# Mutating a minibinder against bacterial ribonuclease HII

Target sequence: MFLVAGVDEAGRGPLAGPLITAAVILRKPIFGLTDSKKLTPKRREQFSLQIKQEALYYAYGRAEVEEIDLLNIHHATLLAMKRAIEALPVTPHKVLIDGIHIPKVTMACWGVTHGDLLVNVISAASILAKVARDEEMASLDVLYPGYGFRHHKGYATSVHKEAIARLGICAIHRKSFTINI

Starting binder, 66 residues: SEKPYITYFYELASTVDYLEKNKDDKGSEDYKQAKKLAKRFMDDLSPEYQKLAKKFVKEYVKEALQ

Folding the sequences together gives this model.
């Protein structure tokens, strides 16, 4: 069987936490998928469960805060995408990636602008990455209380900036990112 | 048969379905990107599989319109 994987990331913009990617191989389209940011959290979680049940294969990649600081967000994203692809239990024949920049991999790899809207399997990857990252940030909220990570997911909201002003940065803050208060 | 490429054919068919549903907005950047993507899917197939893909896509779009 010729296998097509879709890949997307979550967490390029936040001031804190890891970047998470997902790679998904579907047997057939899952209807009703859109850009993961447009779905309600409940709807997104429901699709995540459906994707995991119906996918032939899926896997995750990540770039840690330290890797983001060392490499920059662009190269850390490509590394996490490569990790997601390599974590699949099979080697896909073709990989479709959201955006124009692709990782260095051995198989045919296409970048697709707005791929999470236009390509069903990329939409699936977008949802898995977003749900996984949101769960990670909820766990990190327990370990680093007082910043609001469960709610803002590390994004530069007023709540997050006020917490940084009060508490200082913590170990999961991306030290390479500029914080404008 | 098209079974070896079924997942590839589904992604192509989904892209063509998008084009059909958005034909009144052909000037949009998303429509232009979808058109390029559909062509890229088709061009990357051997002539034999191009024929199978066209047949598959025709049936998929027909069923999606019901």
């Amino acid at each position: 069987m010729f296998l097509v994987a879709g890949v997307d990331e979550a967490g390029r913009g936040p001031l804190a936490g890891p970047l998470i990617t997902a790679a998904v191989i579907l047997r057939k389209p899952i209807f009703g998928l859109t850009d993961s940011k447009k779905l309600t959290p409940k709807r997104r979680e429901q699709f995540s469960l459906q994707i995991k049940q119906e996918a032939l294969y899926y896997a995750y990649g990540r770039a840690e805060v330290e890797e983001i600081d060392l490499l920059n967000i662009h190269h850390a994203t490509l590394l996490a995408m490569k990790r997601a692809i390599e974590a699949l239990p099979v080697t896909p024949h073709k990989v479709l990636i959201d955006g124009i920049h692709i990782p260095k991999v051995t198989m045919a790899c296409w970048g697709v602008t707005h791929g999470d809207l236009l390509v069903n399997v990329i939409s699936a990857a977008s949802i898995l990455a977003k749900v996984a990252r949101d769960e990670e940030m909820a766990s990190l909220d327990v370990l680093y209380p007082g910043y609001g990570f469960r709610h803002h997911k590390g994004y530069a909201t007023s709540v997050h900036k006020e917490a940084i002003a009060r508490l200082g940065i913590c170990a999961i803050h991306r030290k390479s990112f500029t914080i404008n208060i | 048969s098209e079974k070896p490429y079924i997942t590839y054919f589904y992604e192509l068919a989904s892209t063509v379905d998008y084009l059909e549903k958005n034909k009144d907005d052909k000037g949009s950047e998303d429509y232009k990107q979808a058109k390029k993507l559909a062509k890229r899917f088709m061009d990357d197939l051997s002539p034999e599989y191009q024929k199978l893909a066209k047949k598959f896509v025709k049936e998929y779009v027909k069923e999606a319109l019901q």

The binder's first helix lay against target Phe2, Val4, Arg27 to Pro29, and Leu118 to Val121. Its second helix covered target Lys94, Leu96 and Trp110 and reached His114, while its third touched target Phe31.

All complexes were modeled, and all binding outcomes were predicted from them rather than measured. Each round mutated the incumbent, the best design so far.

## Round 1: Thr15 to Glu

Swapping in Glu for Thr15 left a weaker predicted binder. Glu packed against target Leu118, which Thr had only grazed, but a charge beside that leucine may have been costly.

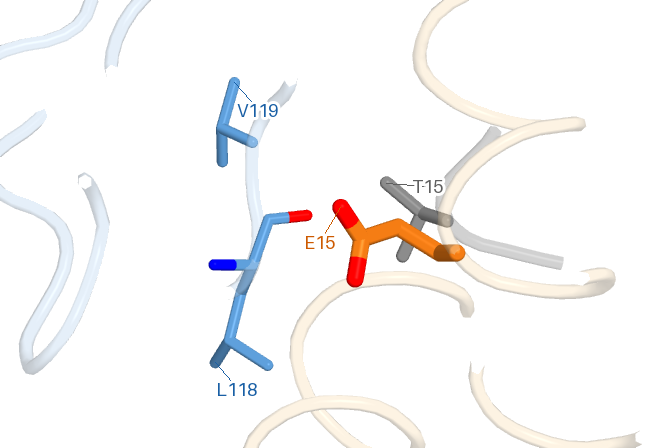
Thr15 to Glu, with the old side chain gray, the new one orange, and target Leu118 and Val119 blue. Here and below, any dashes link polar atoms that lie close in one sampled model; the discussion ignores those that don't recur across predictions.

## Round 2: Phe41 to Tyr

With Phe41 changed to Tyr, the target was predicted to find the binder a far looser partner. Both rings rested on target Leu96 and Trp110, suggesting that this nonpolar patch accommodated the added hydroxyl poorly.

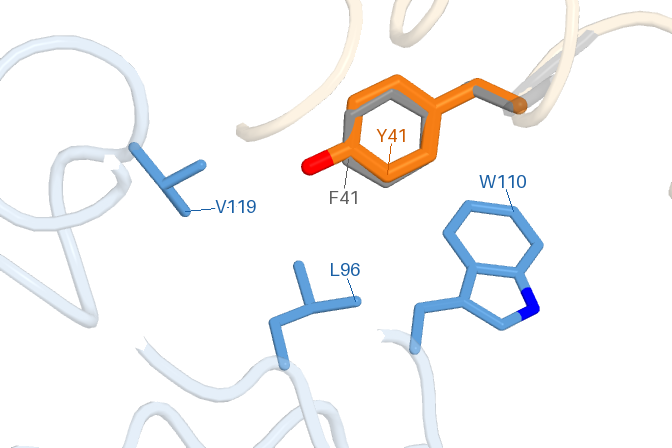
Phe41 to Tyr, with target Leu96, Trp110 and Val119.

## Round 3: Arg40 to Val

When the binder took on Arg40 to Val, the result was a large predicted loss of binding. Arg had lain against target Trp110; the mutant could not be placed reliably. Short, branched Val may have covered the ring poorly or destabilized the helix.

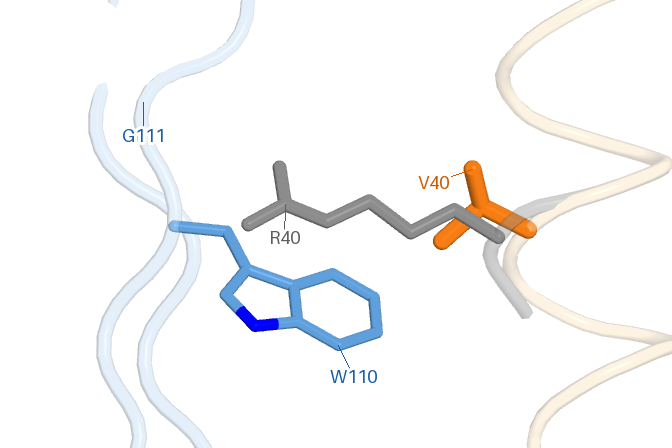
Arg40 to Val, with target Trp110 and Gly111.

## Round 4: Thr7 to Ile and Tyr10 to Asp

As for Thr7 to Ile with Tyr10 to Asp, predicted binding ended up far worse. Thr had hydrogen-bonded to the backbone of target Phe2, and Tyr had packed against target Lys28 and Pro29. No dependable pose emerged, and losing either Thr's hydroxyl or Tyr's ring could have been responsible.

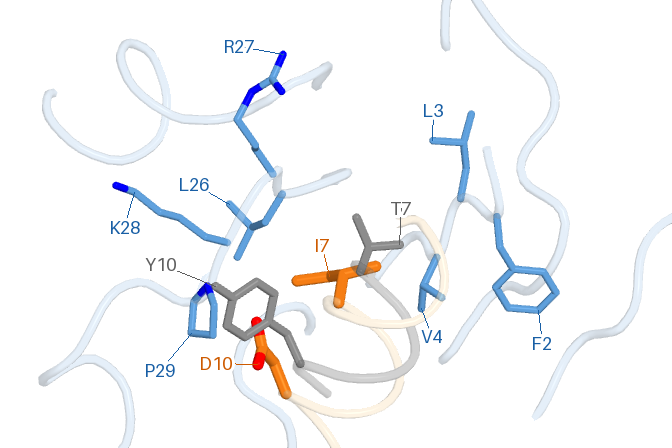
Thr7 to Ile and Tyr10 to Asp, with target Phe2, Arg27, Lys28 and Pro29.

## Round 5: Tyr5 to Gln and Asp44 to Gly

After Tyr5 to Gln and Asp44 to Gly, the modeled binder held on far more loosely than the incumbent. Its placement was uncertain. The mutations removed both a ring on target Phe2 and a salt bridge to target Lys94, so neither could be blamed alone.

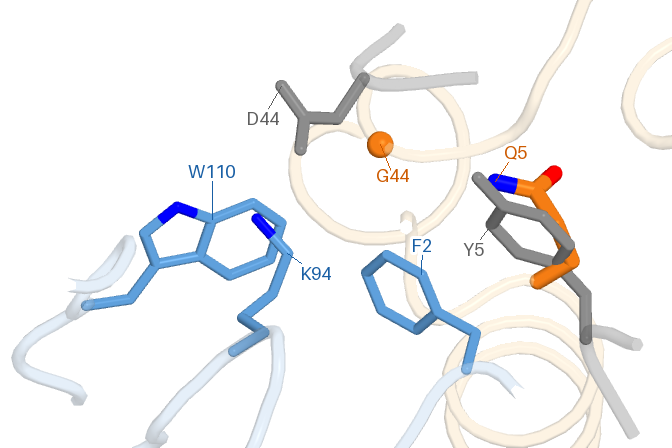
Tyr5 to Gln and Asp44 to Gly, laid onto the earlier pose, with target Phe2, Lys94 and Trp110.

## Round 6: Glu11 to Arg and Arg40 to Met

Swapping in Arg for Glu11 and Met for Arg40 left a much weaker predicted binder. Glu had hydrogen-bonded to the backbone of target Asn120 and Val121, and Arg40 had covered target Trp110. The mutant had no trustworthy pose to show which change mattered.

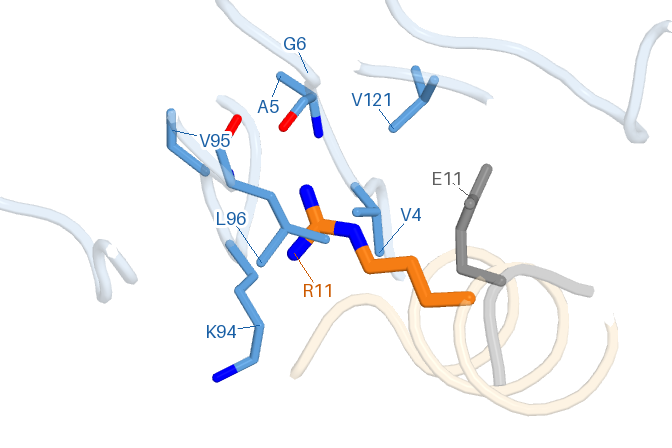
Glu11 to Arg, laid onto the earlier pose, with target Val4, Lys94, Leu96 and Val121.

## Round 7: Glu11 to Gln

With Glu11 changed to Gln, the target gained a tighter predicted partner, which became the incumbent. Gln kept the packing and backbone hydrogen bond at target Val121, though not the Asn120 bond in this model. A neutral amide plausibly cost less to bury than a carboxylate. Elsewhere, binder Ser14 and Tyr60 gained contact with target Pro29, and binder Tyr18 with target Leu117.

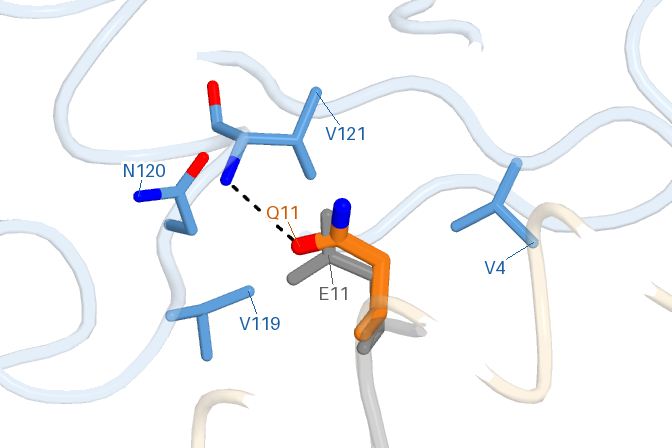
Glu11 to Gln, with target Val4, Asn120 and Val121.

## Round 8: Thr7 to Gln and Arg40 to Met

Taking on Thr7 to Gln and Arg40 to Met brought a predicted loss of binding. Gln traded the hydrogen bond to target Phe2 for others to the target backbone at Val4 and Leu26. Met stayed on target Trp110, but binder Ser14 left target Pro29. Either mutation could have caused the loss.

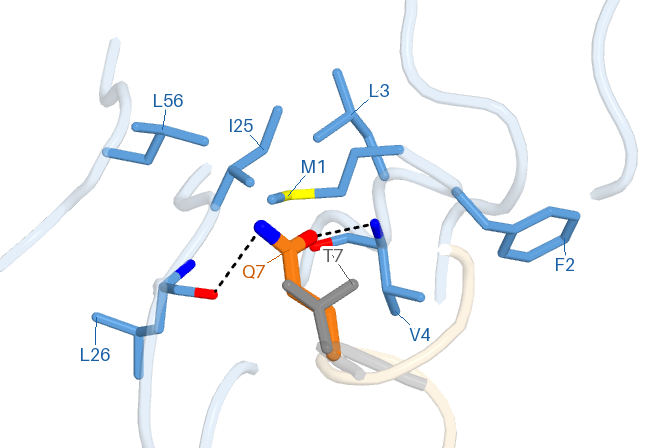
Thr7 to Gln, with target Met1, Phe2, Val4 and Leu26.

## Round 9: Tyr18 to Phe

As for Tyr18 to Phe, predicted binding ended up about as before, and Tyr stayed. Both rings lay against target Leu117 and Leu118, so the hydroxyl appeared dispensable.

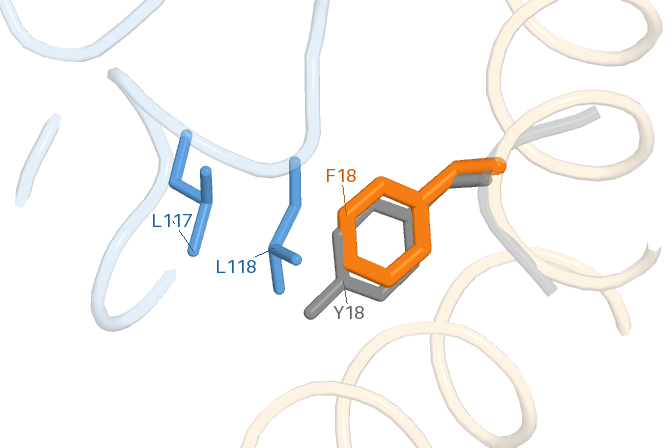
Tyr18 to Phe, with target Leu117 and Leu118.

## Round 10: Pro4 to Glu

After Pro4 to Glu, the binder was predicted to hold on more tightly than the incumbent, and replaced it. The backbone-to-backbone hydrogen bond with target Phe2 was unchanged, so the contacts did not explain the gain.

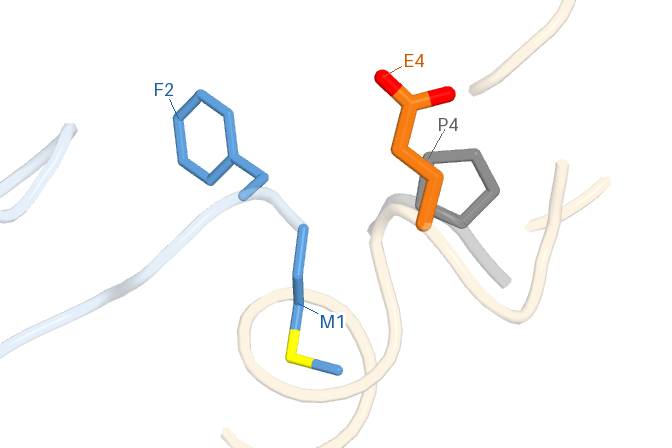
Pro4 to Glu, with target Met1 and Phe2.

## Round 11: Thr15 to Tyr and Asp44 to Glu

Swapping in Tyr for Thr15 and Glu for Asp44 left a far weaker predicted binder, without a reliable pose. Tyr may have crowded target Leu118, which Thr only brushed, or the longer acid may have upset the salt bridge to target Lys94.

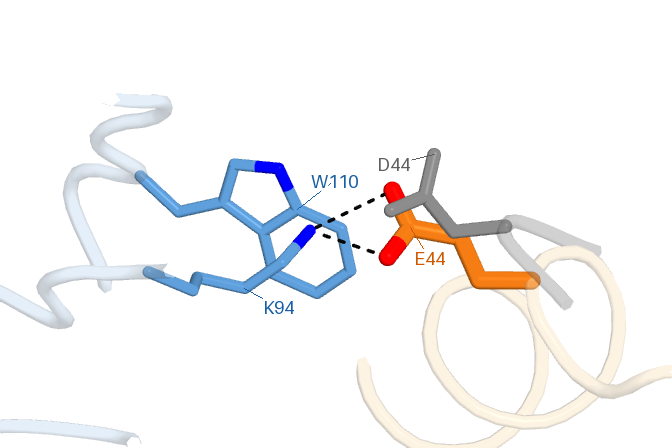
Asp44 to Glu, with target Lys94 and Trp110.

## Round 12: Lys3 to Glu and Ser14 to Met

With Lys3 to Glu and Ser14 to Met built in, the target found a tighter predicted partner, and both were kept. Lys had scarcely reached target Met1, whereas Glu formed a salt bridge with target Arg27, which binder Ile6 now also contacted. Met turned Ser's glancing contacts with target Pro29 and Asn120 into packing and added target Phe31. Charge pairing, fuller packing or both could have helped.

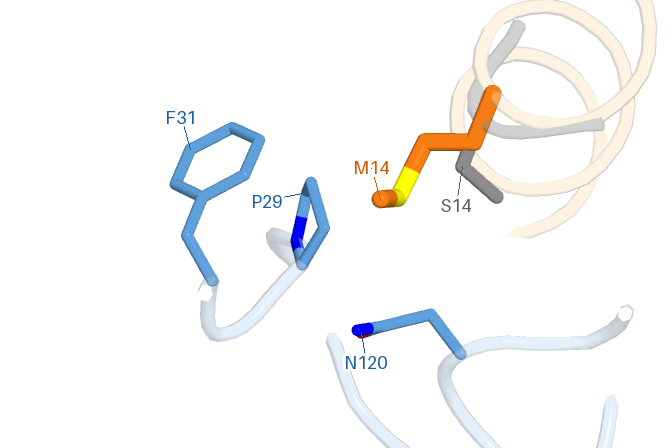
Ser14 to Met, with target Pro29, Phe31 and Asn120.

## Round 13: Asp30 to Leu and Arg40 to Lys

Taking on Asp30 to Leu and Arg40 to Lys produced little change in predicted binding, and the incumbent stood. Leu exchanged Asp's hydrogen bond to target His114 for packing on target His114, Leu117 and Leu118, while binder Tyr18 lost that last contact. Lys remained on target Trp110. Gains and losses may have canceled.

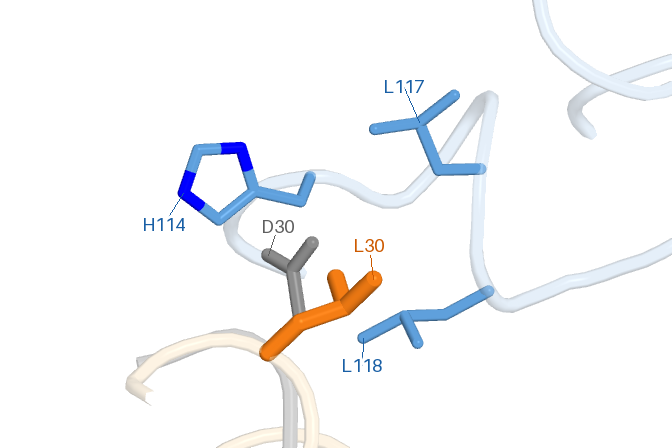
Asp30 to Leu, with target His114, Leu117 and Leu118.

## Round 14: Arg40 to Ser

As for Arg40 to Ser, the binder ended up binding worse in the prediction. Ser still touched target Trp110, but presumably could not replace Arg's long, positively charged side chain against the ring.

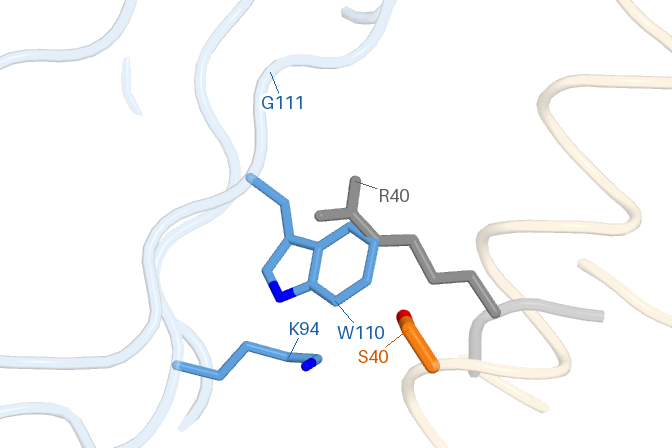
Arg40 to Ser, with target Lys94, Trp110 and Gly111.

## Round 15: Tyr8 to Phe

After Tyr8 to Phe, the modeled binder held on about as tightly as the incumbent, which stayed. Contacts with target Phe2, Val4 and Lys94 persisted, suggesting that the ring did the work.

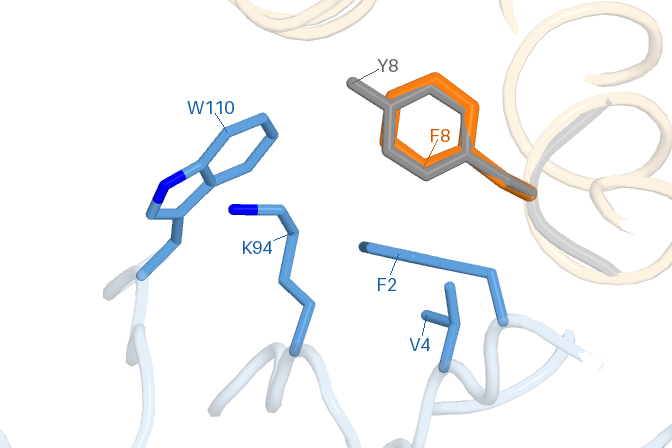
Tyr8 to Phe, with target Phe2, Val4 and Lys94.

## Round 16: Arg40 to Lys

Swapping in Lys for Arg40 left a roughly equal predicted binder, and Arg was retained. Both lay on target Trp110. Given the Val and Ser results, length, positive charge or both seemed important here.

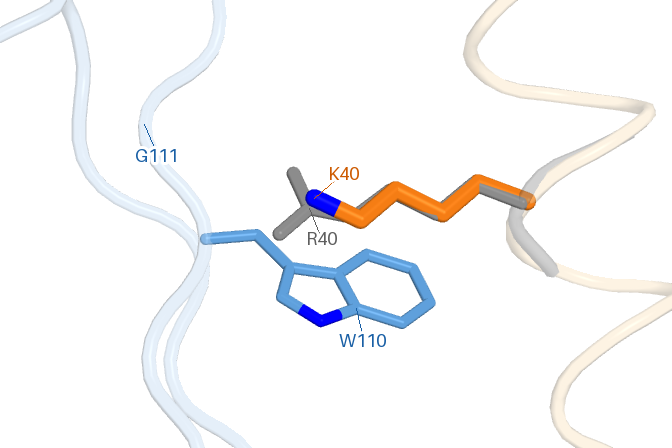
Arg40 to Lys, with target Trp110 and Gly111.

## Round 17: Asp17 to Leu and Gln33 to Leu

With Asp17 and Gln33 both changed to Leu, the target had a tighter predicted partner, the new incumbent. Leu17 grazed target Phe31, where Asp had made no lasting contact. Leu33 kept Gln's packing on target Thr113 and added His114, while binder Thr15 gained a hydrogen bond to the backbone of target Leu118. Extra nonpolar contact or steadier helices may have helped, but neither mutation was tested alone.

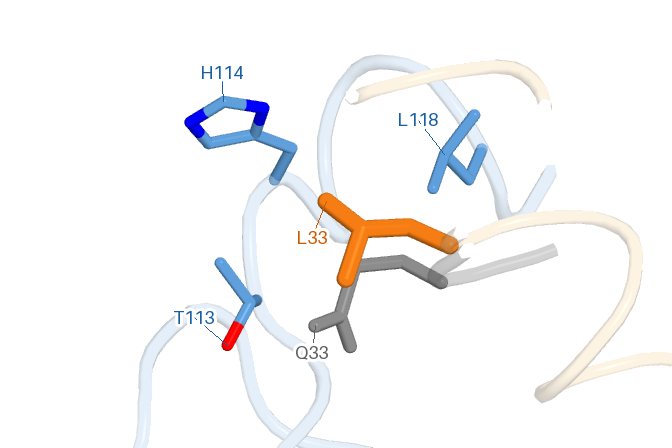
Gln33 to Leu, with target Thr113, His114 and Leu118.

## Round 18: Tyr10 to Phe and Gln11 to Ile

Taking on Tyr10 to Phe and Gln11 to Ile caused a large predicted loss of binding. Ile packed against target Val4 and Leu96, giving up Gln's hydrogen bonds to the backbone of target Asn120 and Val121. Target Arg27 lost its contacts with binder positions 3, 6 and 10, including the salt bridge. The missing polar bonds were a plausible cause, though the two mutations' effects could not be separated.

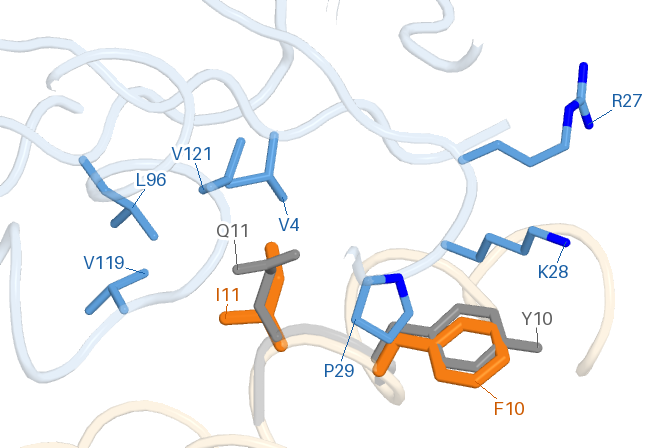
Tyr10 to Phe and Gln11 to Ile, with target Val4, Arg27, Pro29, Leu96 and Val121.

## The final design

The best design came from round 17 and was predicted to bind far better than the start, with a confidently modeled interface. It carried Lys3 to Glu, Pro4 to Glu, Glu11 to Gln, Ser14 to Met, Asp17 to Leu and Gln33 to Leu.

Final sequence: SEEEYITYFYQLAMTVLYLEKNKDDKGSEDYKLAKKLAKRFMDDLSPEYQKLAKKFVKEYVKEALQ

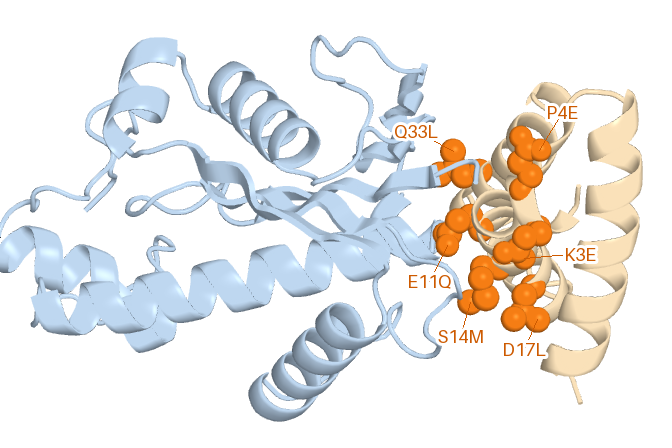
The final complex, with the target pale blue, the binder pale orange, and side chains that differ from the start as orange spheres.

## What this target wants from a binder

On the first helix, the predictions favored Gln at binder position 11, hydrogen-bonded to the target backbone around Val121, and Glu over Pro at 4. Either Tyr or Phe served at 8 and 18. An acid at 3 facing target Arg27 was favored jointly with Met14 against target Pro29 and Phe31.

On the second helix, they favored Phe41 against target Leu96 and Trp110, with Arg or Lys at 40. Leu33 helped when paired with Leu17.

The predictions argued against Tyr at 41, Val or Ser at 40, and Glu at 15. They also supported keeping binder Tyr5, Thr7, Tyr10 and Asp44, though less certainly, since those were changed only in pairs.